The target is a sigma-70 family RNA polymerase sigma factor from Eubacteriales, or possibly one domain of it. Sigma factors direct bacterial RNA polymerase to promoters.

Target sequence: MRKEILEEYIDACELVKETEEDIKYLKKKKRVLETGEGPGNKYSNADNYMKATGREDVLEKDWQLHLEEKLLEERKKNAERVKLQAEEFLNTVPARMQRIIRFKVFQRLTWEAVAVKMGRGATGESVKKEYFRFLNEN

The binder starts as this 66-residue minibinder: MSKLEQYQRILREMIGEFSPEQLKGAAFFILRARGRENPEEKEELKRLARESPDEFFAKVEEIISQ

Folding the sequences together gives this model.
């Protein structure tokens, strides 16, 4: 296990976030279908809308939502698995670089915020250069 | 793996965790994604969900395995 595990963790976390956004979108779409609040709705209330459009669209969105919730659970477990592997890698990294990586990758701070944490005259640019130099040399 | 393939994998692994209403939604979505929006097939699924749970689950498994 090498530095690539850091990129895998970043990607795993982004995938969790994207799945959470998909769930948010599906909840919004399902609510619109159930209530008839969307643009162009020609019906007087949600009951009339549901009768006219049929329950098939609602059932499909409901199923997609439940499946995305299961997918989210899997993706969270995978992100935790990858994080444990990243922890194993970090145990081999010199302490300064381990702190930089933890702030940037695990806490997702901006480079400027990482520099504040590191102190000693560090800048966002300087810690970013240290990080990428370390990855290129190791 | 496409989104459809991911959905099919999870559905097969977790079929017992979904209600009959959820499984109808899954079947309708998969049929639509495959261009099989046959009204007779949809009505058969609705009938099986009401009247014959064992046949319903077998039919859903058949659809998701295609």
């Amino acid at each position: 296990m090498r530095k690539e595990i850091l990129e895998e963790y970043i990607d795993a976390c982004e995938l969790v976030k994207e799945t959470e956004e998909d769930i948010k979108y599906l909840k919004k779409k399902k609510r619109v279908l159930e209530t008839g609040e969307g643009p162009g709705n020609k019906y007087s209330n949600a009951d009339n809308y549901m009768k006219a459009t049929g329950r098939e669209d609602v059932l499909e969105k409901d199923w997609q939502l439940h499946l995305e919730e299961k997918l989210l659970e899997e993706r969270k477990k995978n992100a935790e698995r990858v994080k444990l592997q990243a922890e194993e890698f970090l145990n081999t990294v010199p302490a300064r670089m381990q702190r930089i990586i933890r702030f940037k990758v695990f806490q997702r701070l901006t480079w400027e915020a990482v520099a504040v944490k590191m102190g000693r005259g560090a800048t966002g640019e300087s810690v970013k250069k240290e990080y990428f130099r370390f990855l290129n040399e190791n | 793996m496409s989104k459809l393939e991911q959905y099919q994998r999870i559905l097969r692994e977790m079929i017992g965790e979904f209600s009959p209403e959820q499984l109808k939604g899954a079947a309708f979505f998969i049929l639509r994604a495959r261009g099989r929006e046959n009204p007779e097939e949809k009505e058969e699924l609705k009938r099986l969900a009401r009247e014959s749970p064992d046949e319903f689950f077998a039919k859903v498994e058949e659809i998701i395995s295609q």

The target site is helical, running mainly from Glu56 to Arg75, with Asp22 nearby. It mixes charged side chains with the hydrophobic Trp63, Leu67 and Leu71. All structures and binding effects here are computed, not measured in a laboratory.

Each variant is built on the best design so far, the baseline, and compared with it. Replacements are always in the binder, and target residues are marked as such.

What happens with Ile15Leu and Lys42Arg? Ile15 has no steady target contact, while Lys42 forms a salt bridge with target Glu56.

Prediction: The pair is predicted to be beneficial and becomes the baseline. Arg42 keeps the bridge, and Leu15 still has no steady partner. Elsewhere, Ile10 gains packing against target Lys70, while Phe28 loses target Leu59. Subtle repacking may explain the gain, but neither replacement can be credited alone.

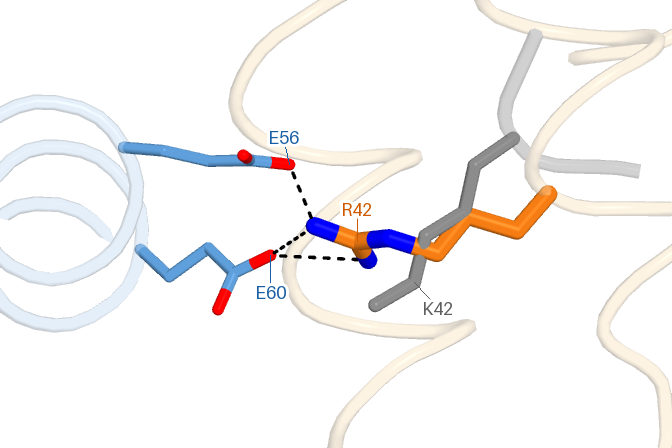
Lys42Arg near target Glu56 and Glu60, with the old side chain gray, the new one orange and target residues blue. These views use one predicted model apiece and draw its polar contacts as dashes; the text counts only contacts that most of the models share.

How do Ile10Trp and Arg42His fare? Ile10 rests against target Leu67, Lys70 and Leu71, and Arg42 pairs with target Glu56.

Prediction: This variant is predicted to be strongly deleterious. No reliable bound arrangement emerges. Tryptophan may be too bulky for isoleucine's place, and mostly uncharged histidine is a poor salt-bridge partner.

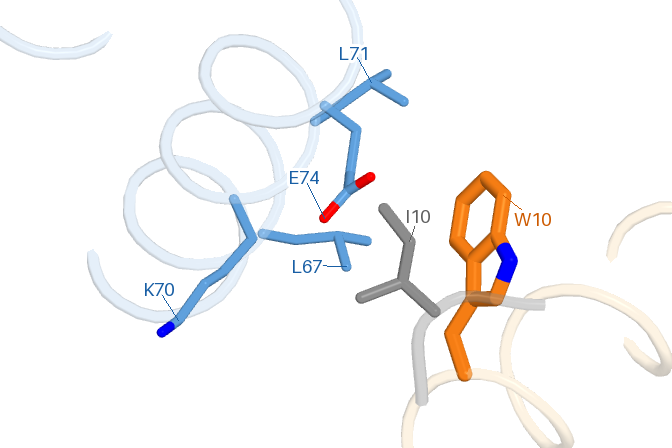
Ile10Trp beside target Leu67, Lys70, Leu71 and Glu74.

What about Gln22Arg with Arg32Tyr? Gln22 touches target Trp63 and makes a backbone hydrogen bond to it. Arg32 bridges target Asp57 and Glu60.

Prediction: A strongly deleterious effect is expected, and the binder's placement is uncertain. Tyrosine cannot supply a positive charge to the two carboxylates, which may be part of the cost.

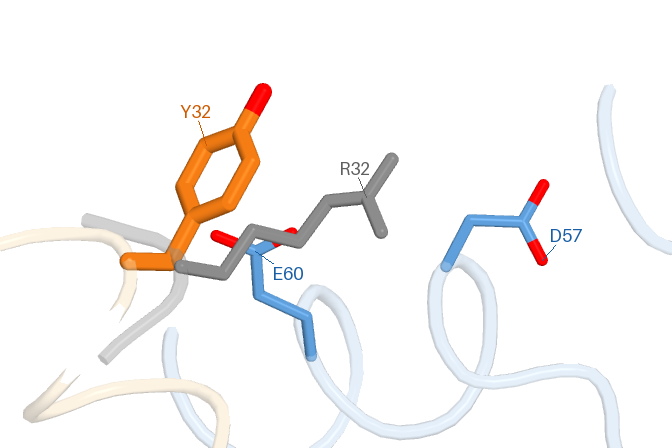
Arg32Tyr with target Asp57 and Glu60.

What do Tyr7Lys and Phe29Tyr do? Tyr7 lies against target Gln64, Leu67 and Glu68, hydrogen bonding to the last. Phe29 contacts target Glu60, Trp63, Gln64 and Leu67.

Prediction: Together they are predicted to be highly deleterious. The complex cannot be modelled with confidence, perhaps because both rings that meet target Leu67 are altered at once.

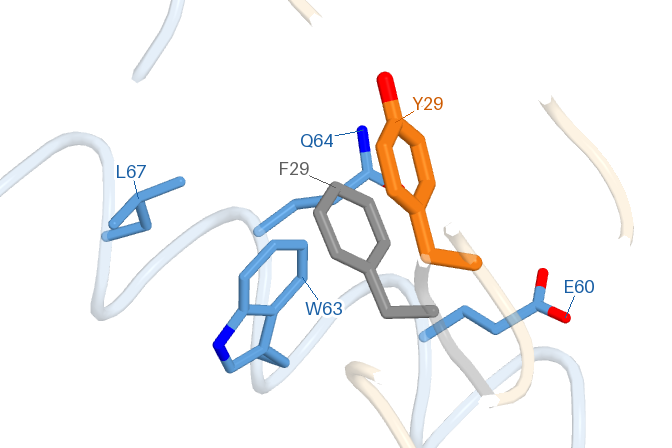
Phe29Tyr among target Glu60, Trp63, Gln64 and Leu67.

How does Lys3Arg combine with Phe29Gln? Lys3 bridges target Asp22 and Glu68 near target Arg75, while Phe29 sits against the middle of the site.

Prediction: The combination comes out as strongly deleterious, without a dependable pose. Arginine preserves the charge, so losing the phenyl ring's packing is the likelier cause, though it is not isolated.

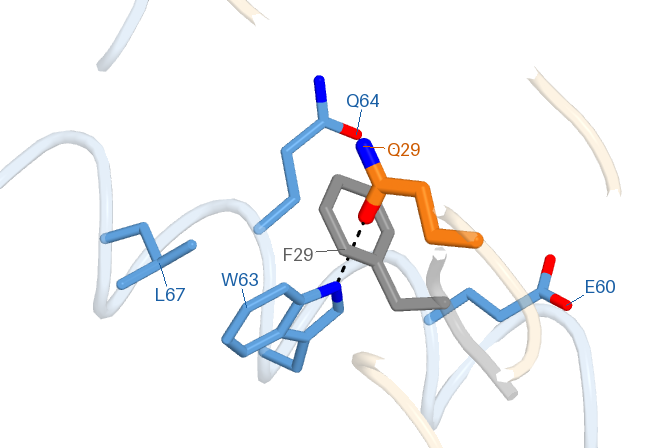
Phe29Gln among target Glu60, Trp63, Gln64 and Leu67.

What if Lys3Met accompanies Arg32Tyr? Lys3 pairs with target Asp22 and Glu68, and Arg32 with target Asp57 and Glu60.

Prediction: The predicted effect is severely deleterious, and no clear binding mode appears. Removing positive charges from two separate acidic patches plausibly loosens both ends of the interface.

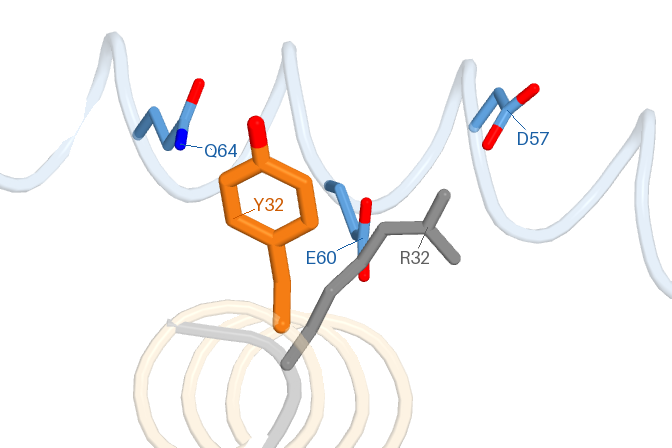
Arg32Tyr near target Asp57, Glu60 and Gln64.

Where do Tyr7Gln and Arg36Ser lead? Tyr7 contacts target Gln64, Leu67 and Glu68, whereas Arg36, in a loop, has no lasting target partner.

Prediction: They are expected to be strongly deleterious, leaving the pose unresolved. Glutamine can form hydrogen bonds but lacks tyrosine's broad ring, a possible reason for the drop.

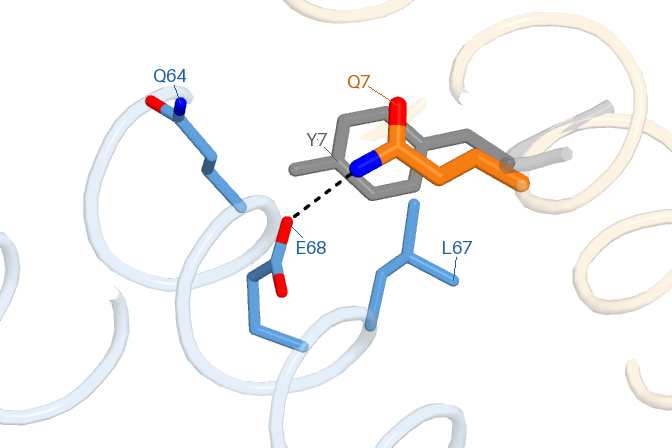
Tyr7Gln beside target Gln64, Leu67 and Glu68.

What follows from Tyr7Asn and Arg9Asn, both in the first helix? Tyr7 hydrogen bonds to target Glu68, and Arg9 bridges target Glu74.

Prediction: This pair is predicted to be very deleterious, with no trustworthy complex. Short, neutral asparagine probably replaces neither interaction, and it also tends to destabilize helices.

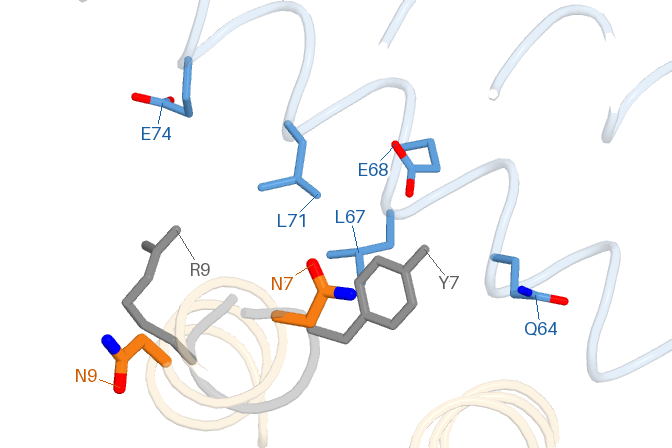
Tyr7Asn and Arg9Asn with target Gln64, Leu67, Glu68, Leu71 and Glu74.

How about Met14Glu and Lys24Met? Met14 leans on target Lys70, while Lys24 makes no consistent target contact.

Prediction: A beneficial effect is predicted, and both replacements join the baseline. Glu14 keeps the packing against target Lys70 and adds a salt bridge to it, while Met24 stays out of steady contact. The new charge pair is a likely explanation, although the two replacements are not tested separately.

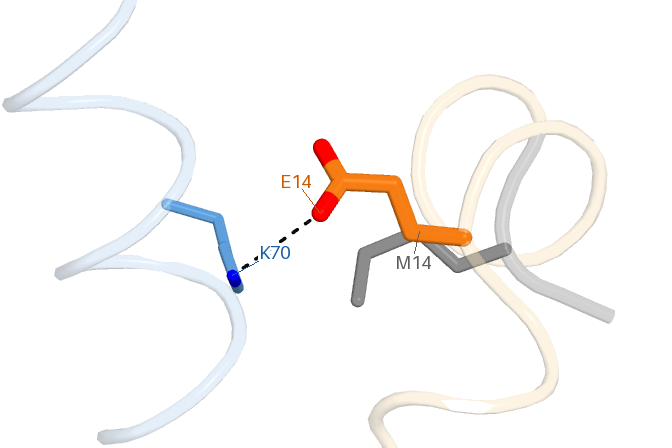
Met14Glu next to target Lys70.

What comes of Gln6Arg and Gln22Glu? Gln6 hydrogen bonds to target Arg75. In this baseline, Gln22 touches target Lys61 and Trp63, and hydrogen bonds to the target's His66 and Lys61 backbone.

Prediction: The variant is predicted to be strongly deleterious. Arg6 reaches target Leu71 but sits near the positive target Arg75, and Glu22 retains only target His66. Lys3 also loses its bridge to target Glu68. The lost contacts, perhaps with charge repulsion, could account for the decline.

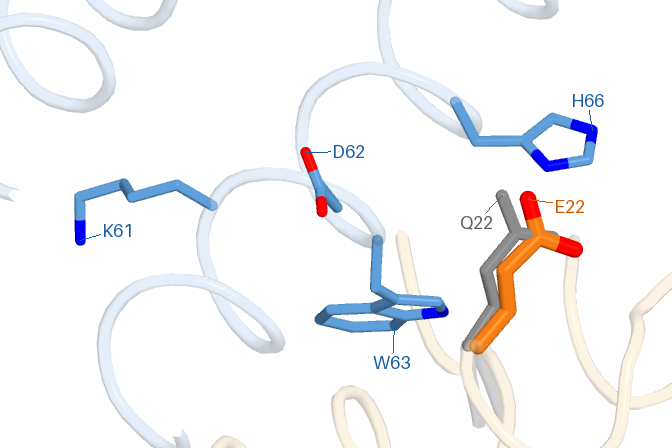
Gln22Glu with target Lys61, Asp62, Trp63 and His66.

And Gln6Glu with Gln8Lys? Gln6 has its hydrogen bond to target Arg75, and Gln8 has no regular target partner.

Prediction: These replacements are predicted to be beneficial and are carried forward. Glu6 packs against target Leu71, Lys8 makes no steady contact, and Glu14 gains a hydrogen bond to target His66. Glutamate may suit the surroundings of target Arg75 better than arginine does. However, it lies near the like-charged target Glu74, so the contacts do not fully explain the gain.

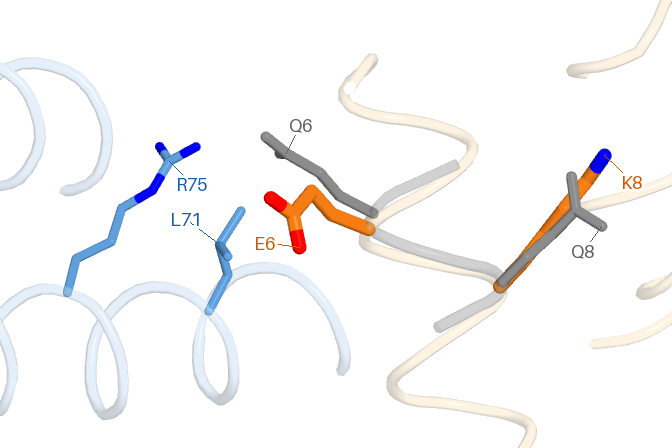
Gln6Glu and Gln8Lys with target Leu71 and Arg75.

What is the effect of Leu11Gln and Ile30Leu? Leu11 only grazes target Trp63 and Leu67, and Ile30 has no stable contact with the target.

Prediction: The computed result is strongly deleterious. Gln11 packs and hydrogen bonds with target Trp63, but Gln22 and Leu23 lose contacts with that residue. Leu30 gains none. The new bond may come at the expense of its neighbors, or the binder's own packing may suffer.

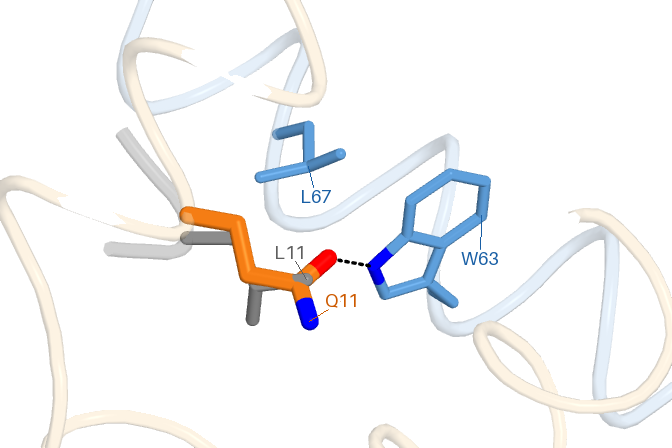
Leu11Gln beside target Trp63 and Leu67.

What if Leu11Gln comes with Lys46Arg instead? Leu11 lies at the fringe of target Trp63 and Leu67, and Lys46 bridges target Glu56.

Prediction: This too is predicted to be highly deleterious, now without a credible pose. Since arginine keeps the charge, the shared loss of hydrophobic Leu11 is the more plausible cause.

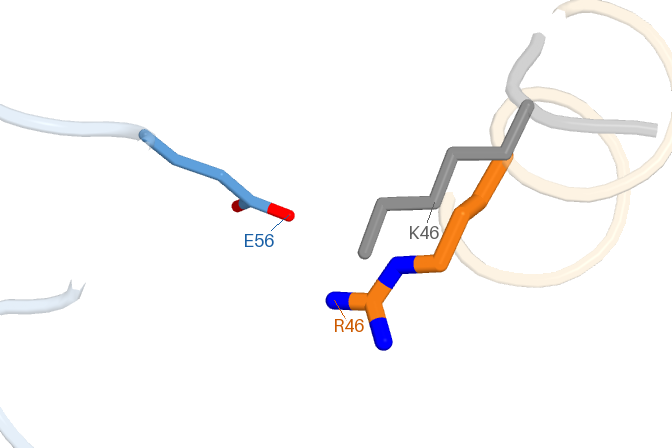
Lys46Arg near target Glu56, overlaid on the baseline pose.

How do Tyr7Leu and Lys46Arg perform? Tyr7 covers target Gln64, Leu67 and Glu68, while Lys46 pairs with target Glu56.

Prediction: They are expected to be strongly deleterious. Arg46 keeps the bridge, but the binder shifts, Leu7 meets target Trp63 and Leu67, and Lys3 loses target Asp22. Tyrosine's ring and hydrogen bond may help hold the first helix in register.

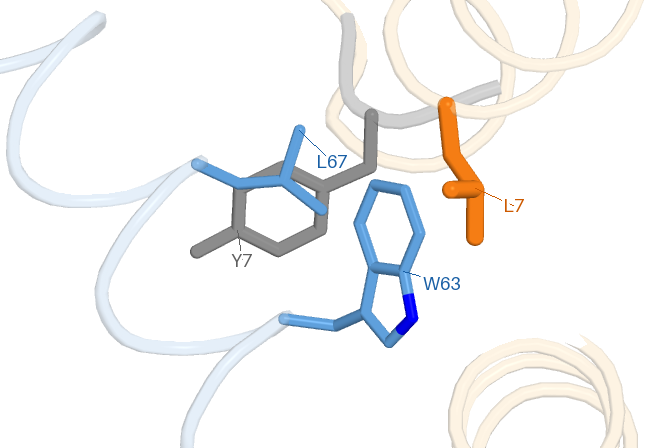
Tyr7Leu with target Trp63 and Leu67, the baseline overlaid on the new pose.

What happens with Tyr7Arg and Glu13Phe? Tyr7 hydrogen bonds to target Glu68, and Glu13 sits near the similarly negative target Glu74.

Prediction: A severely deleterious outcome is predicted, with the binder's position in doubt. Both changes look sensible by charge alone, which suggests that shape and packing matter more here.

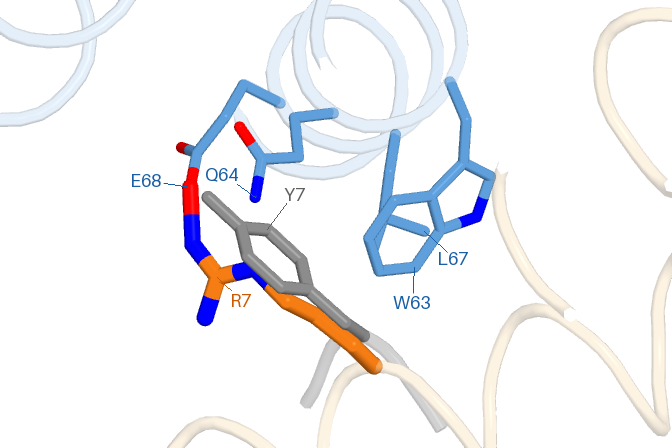
Tyr7Arg among target Trp63, Gln64, Leu67 and Glu68.

What do two phenylalanines, Tyr7Phe and Ile10Phe, do? Both original residues touch target Leu67, with Tyr7 also bonding to target Glu68 and Ile10 reaching target Lys70 and Leu71.

Prediction: The pair is predicted to be strongly deleterious, and no convincing complex results. Phe7 lacks the hydrogen-bonding hydroxyl, and Phe10 may crowd its site, as tryptophan might.

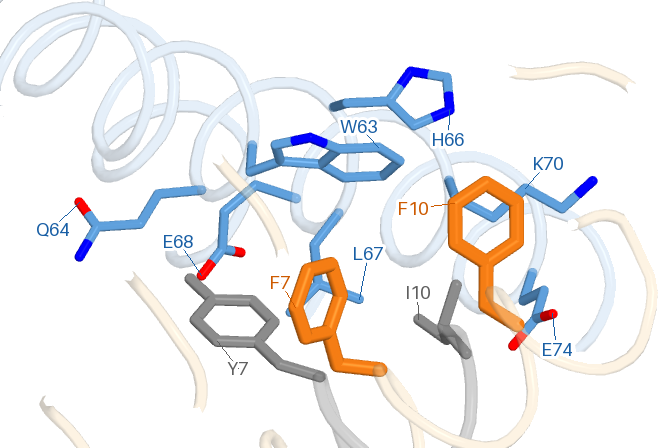
Ile10Phe and Tyr7Phe with target Trp63, Gln64, His66, Leu67, Glu68, Lys70 and Glu74.

How about Glu6Tyr with Phe28Ala? Glu6 touches target Leu71, and Phe28 lies against target Glu56 and Glu60.

Prediction: This variant is modelled as very deleterious, with an uncertain pose. Alanine probably leaves a packing gap, though the bulkier residue at position 6 could also contribute.

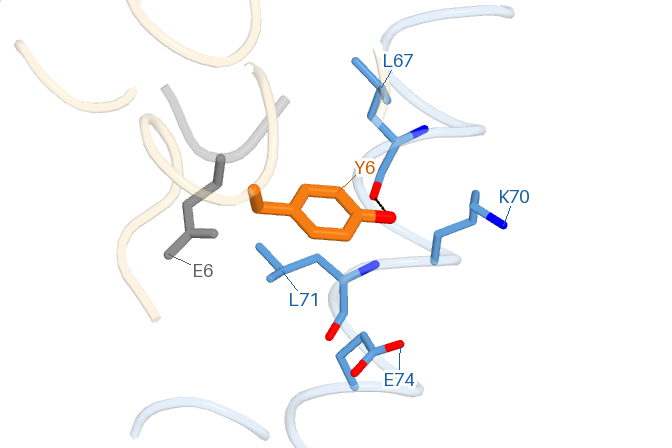
Glu6Tyr near target Leu67, Lys70, Leu71 and Glu74.

Where do Tyr7Gln and Ala26Ser take the design? Tyr7 meets target Gln64, Leu67 and Glu68, and Ala26 nestles against target Trp63.

Prediction: The expected effect is strongly deleterious, and the binder cannot be placed reliably. Both replacements put polar groups where nonpolar surface meets the target, probably weakening the packing.

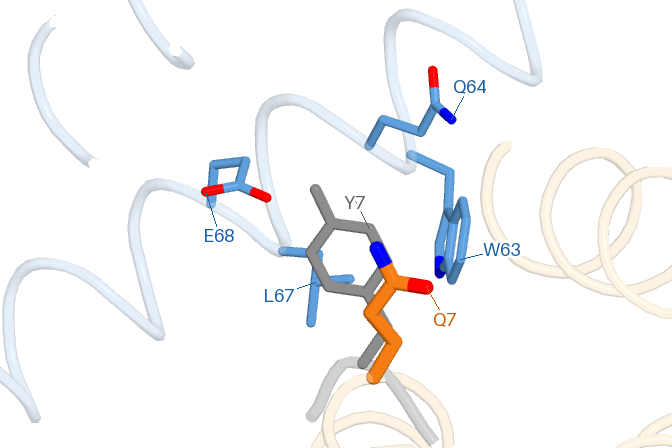
Tyr7Gln among target Trp63, Gln64, Leu67 and Glu68.

What about Tyr7Phe with Phe29Val? Tyr7 hydrogen bonds to target Glu68, Phe29 touches target Glu60, and both contact target Gln64 and Leu67.

Prediction: The variant is predicted to be deleterious, though less so than the other Tyr7 variants. Phe7 now rests on target Trp63, and Val29 on target Glu60, Trp63 and Gln64. Staying hydrophobic may preserve some fit, but neither reaches target Leu67, and the hydrogen bond is gone.

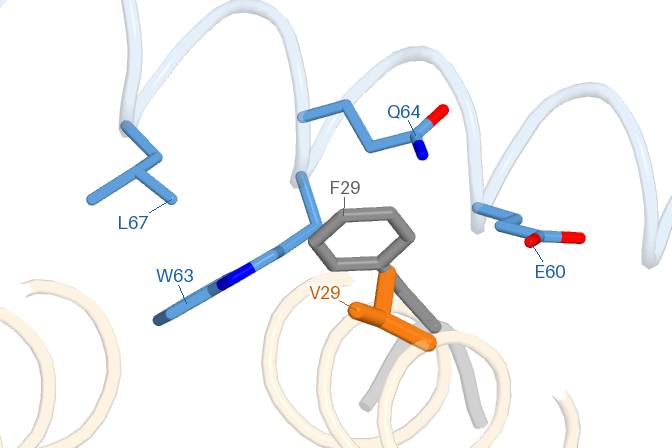
Phe29Val among target Glu60, Trp63, Gln64 and Leu67.

The best design carries Gln6Glu, Gln8Lys, Met14Glu, Ile15Leu, Lys24Met and Lys42Arg. It is predicted to be far better than the start, with a confidently modelled interface.

Final sequence: MSKLEEYKRILREELGEFSPEQLMGAAFFILRARGRENPEEREELKRLARESPDEFFAKVEEIISQ

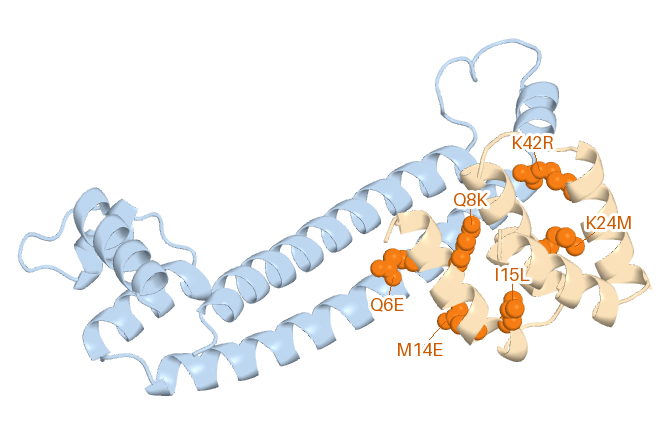
The final complex, with the target pale blue, the binder pale orange and side chains that differ from the start as orange spheres.

For this target, the predictions favor a closely fitted hydrophobic center flanked by complementary charges. In the center, Tyr7, Ile10 and Phe29 share target Leu67, and tyrosine adds a hydrogen bond to target Glu68. Phe18, Leu23 and the small Ala26 meet target Trp63, while Phe28 lies against target Glu56 and Glu60.

Around that center, they favor positive side chains facing the target's acids: Lys3 for target Asp22 and Glu68, Arg9 for target Glu74, Arg32 for target Asp57 and Glu60, and Arg42 and Lys46 for target Glu56. Glutamate suits position 14, opposite target Lys70, and position 6, beside target Leu71.

Because every variant pairs two replacements, lessons about single positions remain inferences. With that caution, the predictions argue against replacing Tyr7 or Phe29, putting an aromatic ring at position 10, making Leu11 polar, trimming Phe28 or removing the positive charges that face the acidic patches.